# Nanobody mutations against ribosomal RNA small subunit methyltransferase E

The target is ribosomal RNA small subunit methyltransferase E: MQRYFLNEPINDTIRLTAKNDIFKHFGKVLRARVGSKAEFVSNNLEICLGEVTLIDSEVINIKVVDRYYSNVELPIDVTLVVSPLKNDRSDWFIQKATELGVKTIVFTSMKRTVADWRKQQEKKIKRFNKIAQAAAEQAHRLVVPEIIFSMWQDTIKMPKNTGLVAWEESARDGESAALIAAVSAVPSGKKLVCVFGPEGGLTENEIEELRLQNFELAGLGPRILRAETAPLYAMSAISVLRELN

The starting nanobody, numbered sequentially along the chain: QVQLVESGGGLVQAGGSLRLSCAASGNTISGFPMGWYRQTPGSQRELVATIVLNYGSNAGNTNYVDSVKGRFTISGDNAKNTVYLQMSSLKPEDTAVYYCNLQKKQRGEPESYHYWGQGTQVTVSS

The predicted pose of the binder on its target:
Amino acid sequence: MQRYFLNEPINDTIRLTAKNDIFKHFGKVLRARVGSKAEFVSNNLEICLGEVTLIDSEVINIKVVDRYYSNVELPIDVTLVVSPLKNDRSDWFIQKATELGVKTIVFTSMKRTVADWRKQQEKKIKRFNKIAQAAAEQAHRLVVPEIIFSMWQDTIKMPKNTGLVAWEESARDGESAALIAAVSAVPSGKKLVCVFGPEGGLTENEIEELRLQNFELAGLGPRILRAETAPLYAMSAISVLRELN
Amino acid sequence: QVQLVESGGGLVQAGGSLRLSCAASGNTISGFPMGWYRQTPGSQRELVATIVLNYGSNAGNTNYVDSVKGRFTISGDNAKNTVYLQMSSLKPEDTAVYYCNLQKKQRGEPESYHYWGQGTQVTVSS
């Protein structure tokens, strides 16, 4: 079942015009017709099953035939802090992190970051938001992750209940338990912020800055993970610990 | 099994205040409509206030019946899985048994499931 976000209250009917991207996707790409159904998520987390009653070149009219509630979202608010990556690697990361339930993705340049997005930020944010929205729709989520570019110093000072930083040298004895303990202790509805370095890793000075901001060091197992893989590993572990136990 | 436990009711003088609590178990409160209802003998339960809490915060969409606007505040705490009704400037006509409600509905079900607590008595003396 196709799902769309409307970000507004949904009453008995929905009217889509050419100004709405849903009109193009549902009407032209999916070739909806009278009787076609889709789900629409309101701004108050209500899921509405809609059925097309009229469709022409200018409008799609939809009646709401069912309303229901679901909690498919993680019980904690997870922010992933990552370095910009080259080529399409950030696109893939956003798509998969969205599928795994991330709430916010923060891109921040770090000492060893190679990619430079300074002149492209507005264009990349628009593209990234579209990727996150499509991934959230496909995964049948209730929210679309927020994608942010932020400076390192502002990023490490963001409010949080719990902060973790993945650091390769923390995969030794005792440090792998820090991930489990920290994730398990986050109260429902509270924020967990997880920081991951670029391919070259975080410097010792960056680790110290994070420690001063109450981030705990955590290992992600005995193997070396690529920069786009490590956050997804963490998201999977969070899901197991908070959704499957 | 979803369970709701109300507390905080009692006897209070007109103009006074009470805070009702509704602790939920067996279901998260975020993303589901919750509310407070009240009932006097011989009457049907009447809605007082509703809330749908957002994920990741204790903010939510609230609604109130006109007779309590400006006097009552509904709120929630996701970490405690608890919804509150702060009642101020209480009047004798607020005397009732107050019930907490959680509404669940899955796709294709003909009606919503409503879970109710046992109720807590609020008595406002003149």

Every structure here, and every verdict on whether a mutation helps, hurts or preserves binding, is computed rather than measured.

## CDR1, CDR3 and the edge of CDR2

The first candidate is G31D/R107A/G108I. In CDR1, G31 grazes target L45 and Y69. In CDR3, R107 forms a salt bridge with target E39 and rests on Y68, while the G108 backbone hydrogen-bonds to target D66. Together these mutations are predicted to strongly disfavor binding, so the starting design remains the parent. No reliable pose emerges. Alanine cannot keep the salt bridge, but any of the three changes could be responsible.

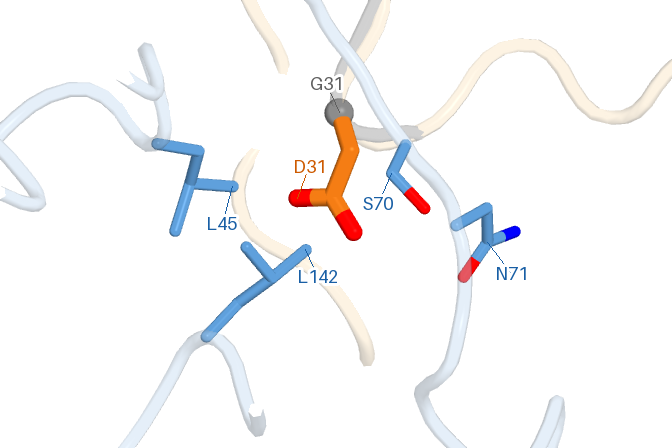
G31D laid onto the parent's pose, with the old side chain gray, the new one orange and target L45, S70, N71 and L142 blue. These views use one predicted model apiece and draw its polar contacts as dashes; the discussion ignores those that don't recur across predictions.

S57D changes a CDR2 serine that only brushes target G189. If tested, it should come out about level with the parent, which is retained. The aspartate sits near the like charge of target D77. Binder Y55 trades its hydrogen bond to target N71 for one to the S70 backbone, and binder K105 loses its packing on target Y68. Any repulsion seems mild or offset.

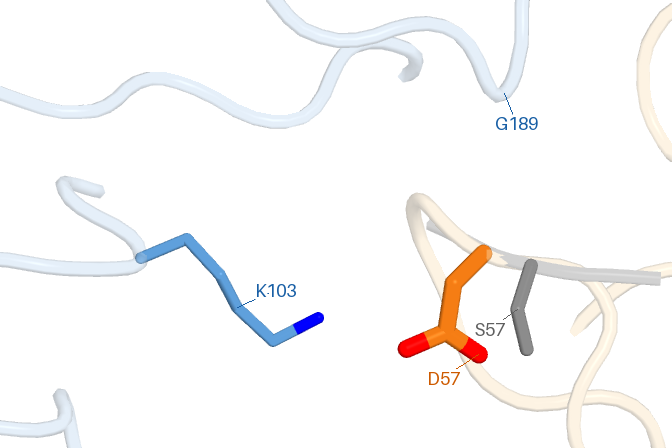
S57D with target K103 and G189.

G108R replaces the glycine whose backbone bonds to target D66. Predicted affinity worsens, and the candidate cannot be placed with confidence. An arginine near an aspartate sounds attractive, but this loop may depend on glycine's small size or backbone freedom.

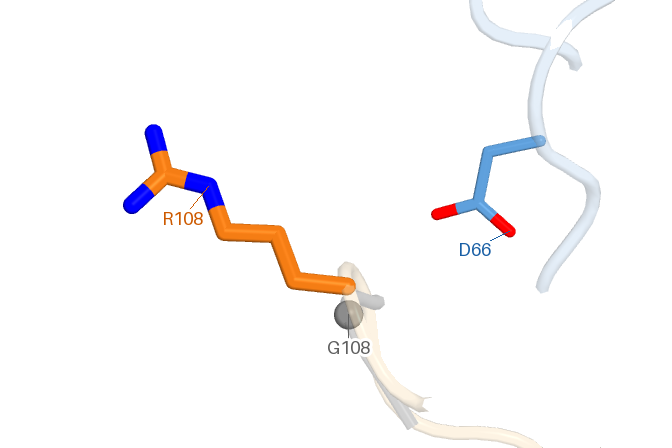
G108R with target D66.

## CDR2 and the target surface around E73 and D77

Y55W alters a tyrosine that lies against target N71 and E73, hydrogen-bonds to N71 and makes a backbone hydrogen bond to target K103. Following this mutation, the nanobody is expected to bind less tightly. There is no dependable pose to inspect, though the larger indole may be hard to accommodate.

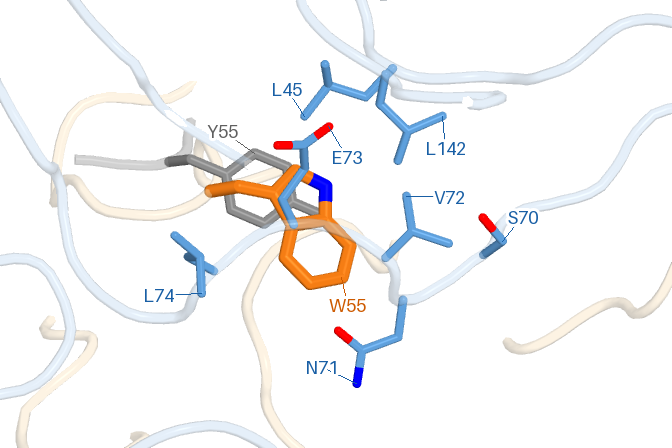
Y55W with target L45, S70 through L74, and L142.

S57R returns to the serine beside target G189. Modelled binding after this mutation is stronger, and the candidate becomes the parent. R57 packs against target D77 and forms a salt bridge with it, while binder G56 gains a backbone-to-backbone hydrogen bond with the same residue. A long, positive side chain probably exploits an acidic partner that serine could not reach and aspartate could not complement.

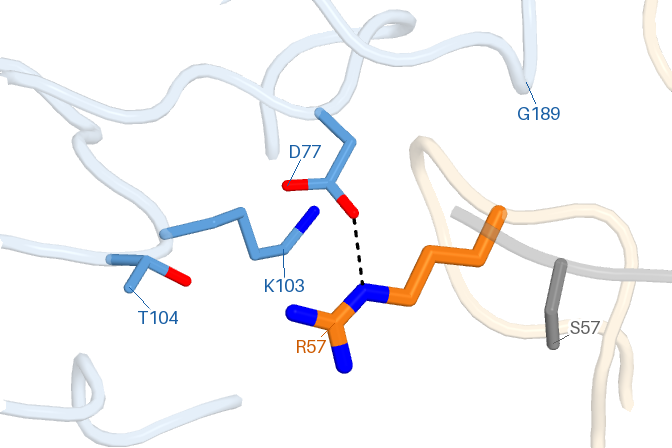
S57R with target D77, K103, T104 and G189.

Y55A removes the ring, which in this parent contacts target N71, E73 and L142 while the backbone bonds to K103. The prediction is that it greatly improves binding, so it is carried forward with S57R. A55 keeps the E73 contact and the K103 bond. Binder G56 adds a backbone hydrogen bond with target L74, and binder T28 settles against target N71. Since tryptophan hurts here and alanine helps, bulk probably keeps the loop from seating well. A residue can make several contacts and still be in the way.

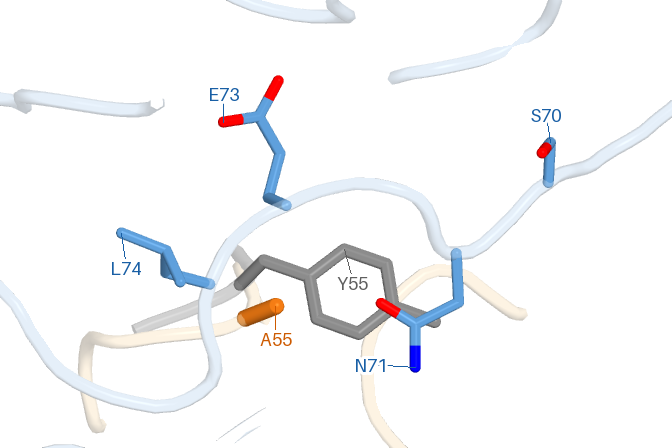
Y55A with target S70, N71, E73 and L74.

## CDR1 and CDR2 around target L45, Y69 and N71

L53P changes a CDR2 leucine in marginal contact with target L45. It is predicted to disfavor binding heavily and is dropped. P53 finds no steady partner. Binder N54 now meets target L45, and R57 reaches target E146 and the V144 backbone, but A55 leaves target E73 and G56 loses its backbone bonds to target L74 and D77. Proline restricts the backbone, and in this setting it seems to pull the loop out of position.

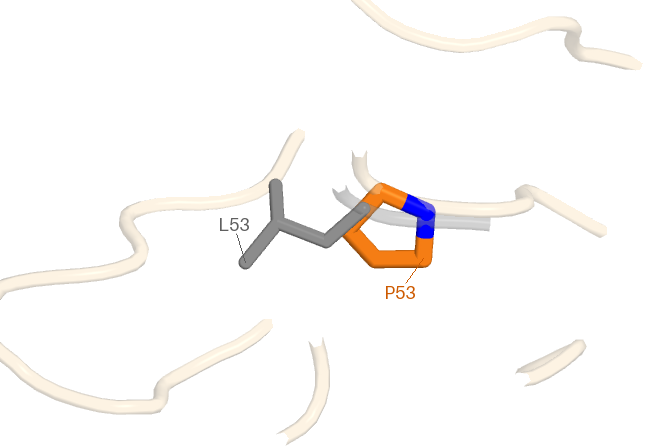
L53P, with no target residue close enough to be drawn.

F32W/V52G/L53P combines that proline with changes at F32, which lies on target Y69 and N71, and V52, which lies on target N44 and L45. This candidate is expected to come out ahead of the parent, and all three mutations are carried forward. W32 keeps the phenylalanine's partners, G52 only skims target N44, and P53 now packs against target L45 and Y69. The gain comes despite losing the G56 backbone bonds and T28's packing on target N71.

Proline alone fares badly in the same parent, so context matters. The adjacent glycine may let the loop accommodate it, or the larger ring at 32 may supply the benefit. This candidate cannot separate those explanations.

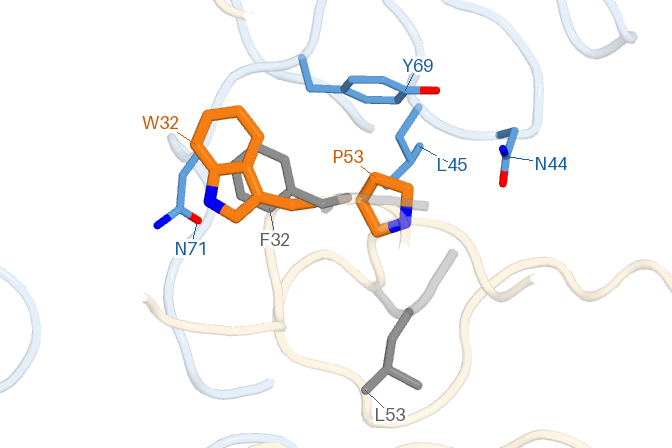
F32W and L53P with target N44, L45, Y69 and N71.

G31D now appears alone, at a glycine lightly touching target Y69, S70 and N71. Computed affinity worsens sharply, and no credible pose is found. The position may lack room for a side chain, tolerate charge poorly or need a glycine conformation. Sparse contacts evidently do not make a residue free to change.

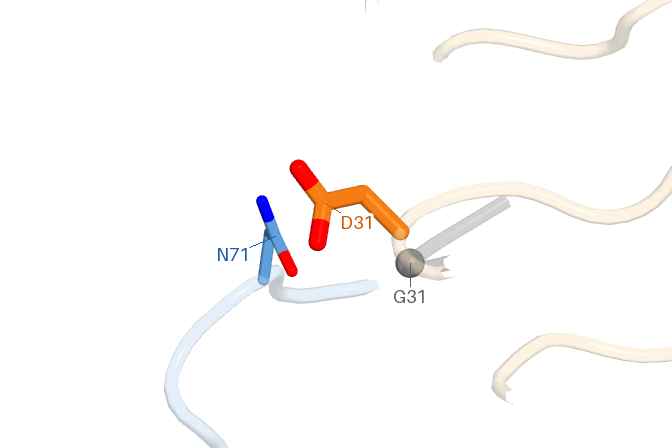
G31D laid onto the parent's pose, with target N71.

W32N/A55R/R57N changes the ring on target Y69 and N71, the alanine against target E73 and K103, and the arginine that pairs with target D77 and leans on K103. With these mutations, the nanobody is predicted to bind far less tightly. Its placement is uncertain. Losing an aromatic surface, restoring bulk at 55 and removing a salt bridge could each contribute.

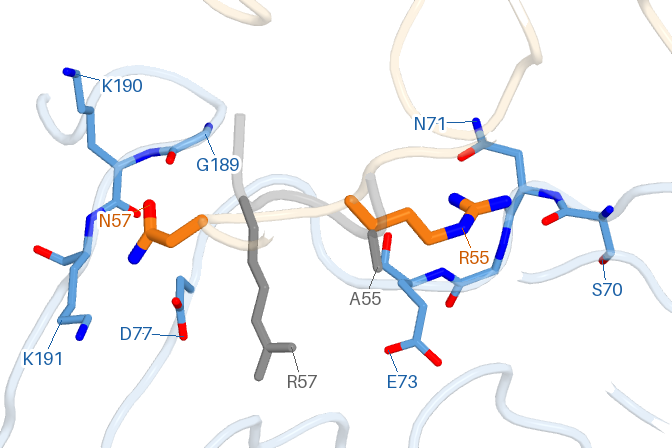
A55R and R57N laid onto the parent's pose, with target residues including N71, E73, D77 and K190.

P53E replaces the proline resting on target L45 and Y69. Predicted binding afterward is much weaker, with no trustworthy pose. A carboxylate is probably a poor match for this largely nonpolar patch, and the loop also loses a constraint that may suit it now that position 52 is glycine.

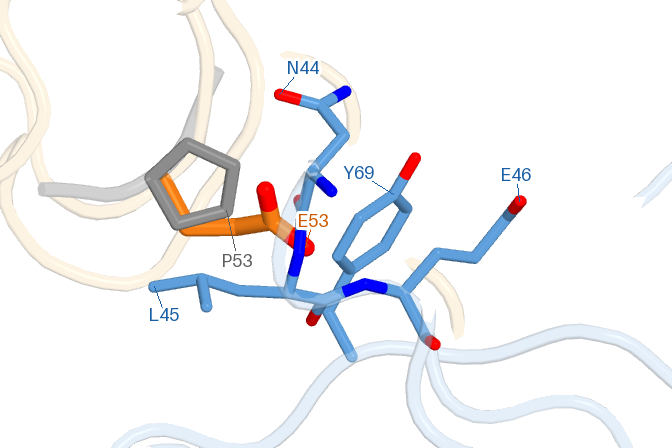
P53E laid onto the parent's pose, with target N44, L45, E46 and Y69.

W32N on its own removes the indole from target Y69 and N71. By the prediction, it severely impairs binding. No convincing complex is available, but phenylalanine and tryptophan both pack here, suggesting that the patch needs a broad ring that a small amide cannot replace.

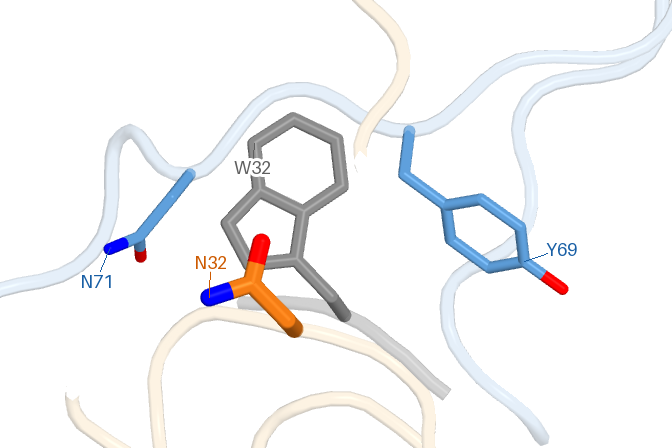
W32N with target Y69 and N71.

## The CDR2 tip and its neighboring loops

A55Y/G56A/R57T changes three consecutive residues. A55 contacts target E73 and K103, G56 skims target L74 through D77 plus G189 and K190, and R57 holds the salt bridge to target D77. If tested, this candidate should fall far behind the parent. Y55 packs against target L45, E73 and L142 and bonds to the S70 backbone, A56 meets target I76 and D77, and T57 stays against target D77 and K103. However, the salt bridge and the backbone bond to K103 are gone, as is binder A79's contact with target P187. The added packing apparently fails to compensate, though no single mutation can be blamed.

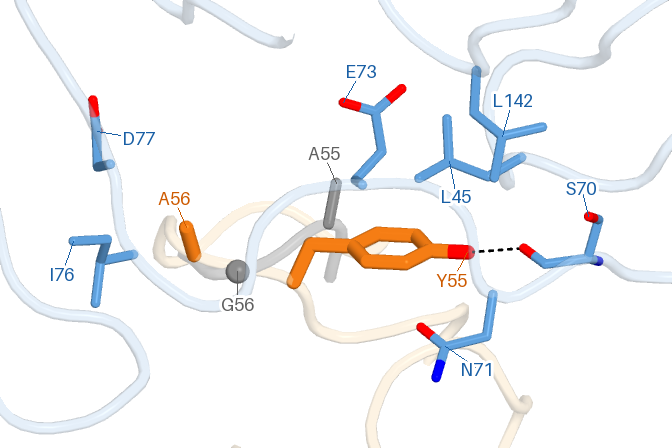
A55Y and G56A with target L45, S70, N71, E73, I76, D77 and L142.

G31I/N54D/A55L alters the glycine near target Y69 through N71, an asparagine grazing target L45, and the alanine on target E73. The combination is computed to strongly disfavor binding and yields no reliable pose. Crowding at 31 or 55 would fit the earlier candidates, while the effect of N54D remains unknown.

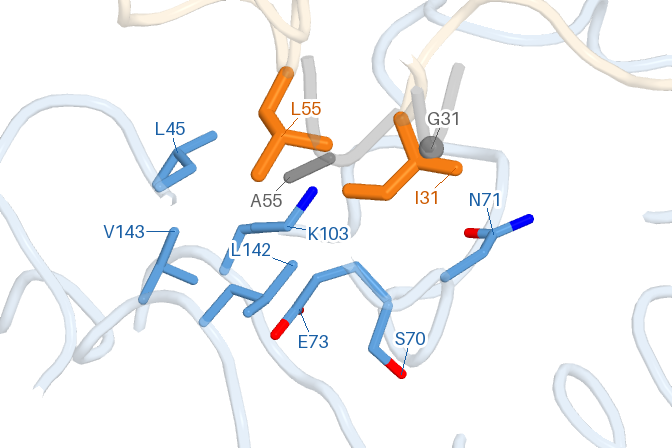
A55L and G31I with target residues including L45, N71, E73 and K103.

G56T/Q106Y/R107E changes the glycine alongside target L74 through D77, a CDR3 glutamine brushing target Y68 and Y69, and R107, which in this parent rests on target Y68. Predicted affinity drops steeply, and the new contacts cannot be assigned. Branched threonine may distort CDR2, and glutamate at 107 may repel target E39, but neither effect is isolated.

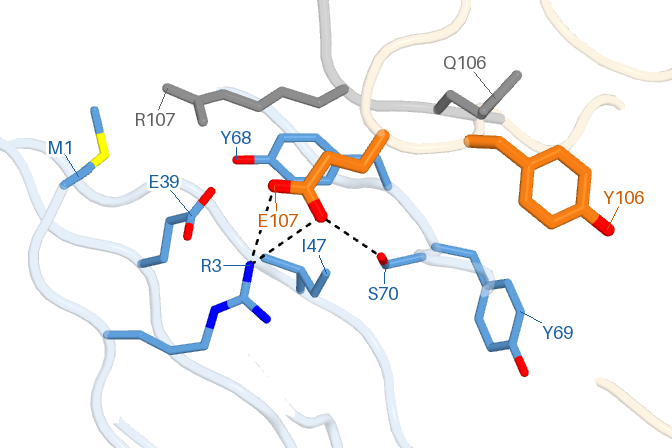
R107E and Q106Y with target residues including E39, Y68 and Y69.

G56E changes only that lightly contacting glycine. The resulting nanobody is expected to bind much less tightly. E56 just reaches target G189 and K190, without forming a salt bridge to the lysine. Binder A55 loses both its packing on target E73 and its bond to K103, and binder K105 loses its bond to the target R67 backbone, although R107 regains its salt bridge with target E39. The damage therefore seems to come from displacing other contacts.

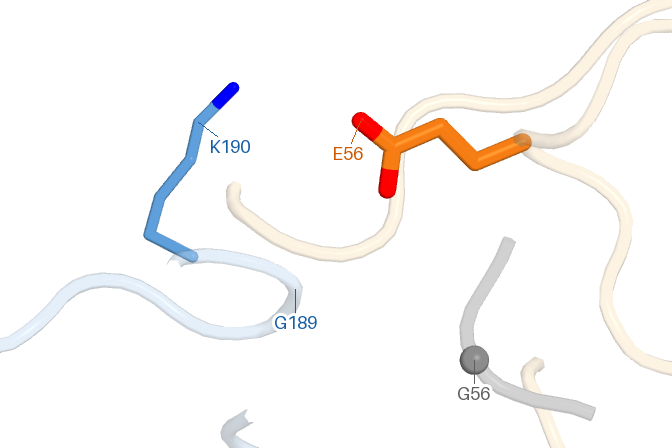
G56E with the parent laid onto the new pose, showing target G189 and K190.

P33R/G56M/R107K replaces the CDR1 proline on target Y69, the same CDR2 glycine, and the arginine on target Y68. Modelled binding is far weaker, and no pose is secure enough to explain why. The result fits the other substitutions at 56, although either accompanying mutation could also hurt.

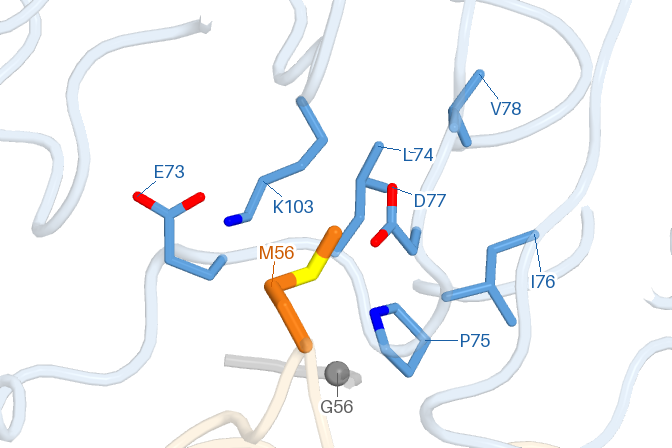
G56M with target E73 through V78 and K103.

## What the target wants from a binder

The best design is the F32W/V52G/L53P candidate, which also carries Y55A and S57R. It is predicted to bind far better than the starting nanobody, and its interface is modelled with confidence.

Its sequence: QVQLVESGGGLVQAGGSLRLSCAASGNTISGWPMGWYRQTPGSQRELVATIGPNAGRNAGNTNYVDSVKGRFTISGDNAKNTVYLQMSSLKPEDTAVYYCNLQKKQRGEPESYHYWGQGTQVTVSS

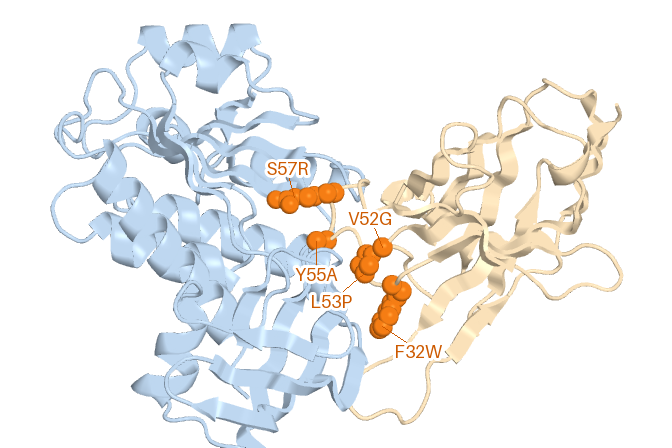
The whole final complex, with the target pale blue, the binder pale orange and side chains that differ from the start as orange spheres.

The predictions favor nonpolar packing around target L45, Y69 and N71, supplied by an aromatic ring at binder position 32 and prolines at 33 and 53. P53 is supported only in the company of G52 and W32. At the CDR2 tip, they favor a small alanine at 55 against target E73, glycine at 56, and arginine at 57 to pair with target D77.

Several inherited contacts complete the modelled interface. Binder K105 forms a salt bridge with target D66 and bonds to the R67 and Y69 backbones, R107 covers target Y68, and T28 hydrogen-bonds to target N71. Binder N58 meets target G189, while framework N61 contacts target N44, and framework N78 and A79 lie along target P187 and S188. None of these binder residues is mutated alone, so their individual importance is unsettled.

The predictions argue against bulk at 55, a small polar residue at 32, an acid at 53, and replacing the glycines at 31, 56 or 108. Overall, they favor a compact CDR2 tip that lies close to the target, with aromatic packing on one side and a complementary positive charge on the other.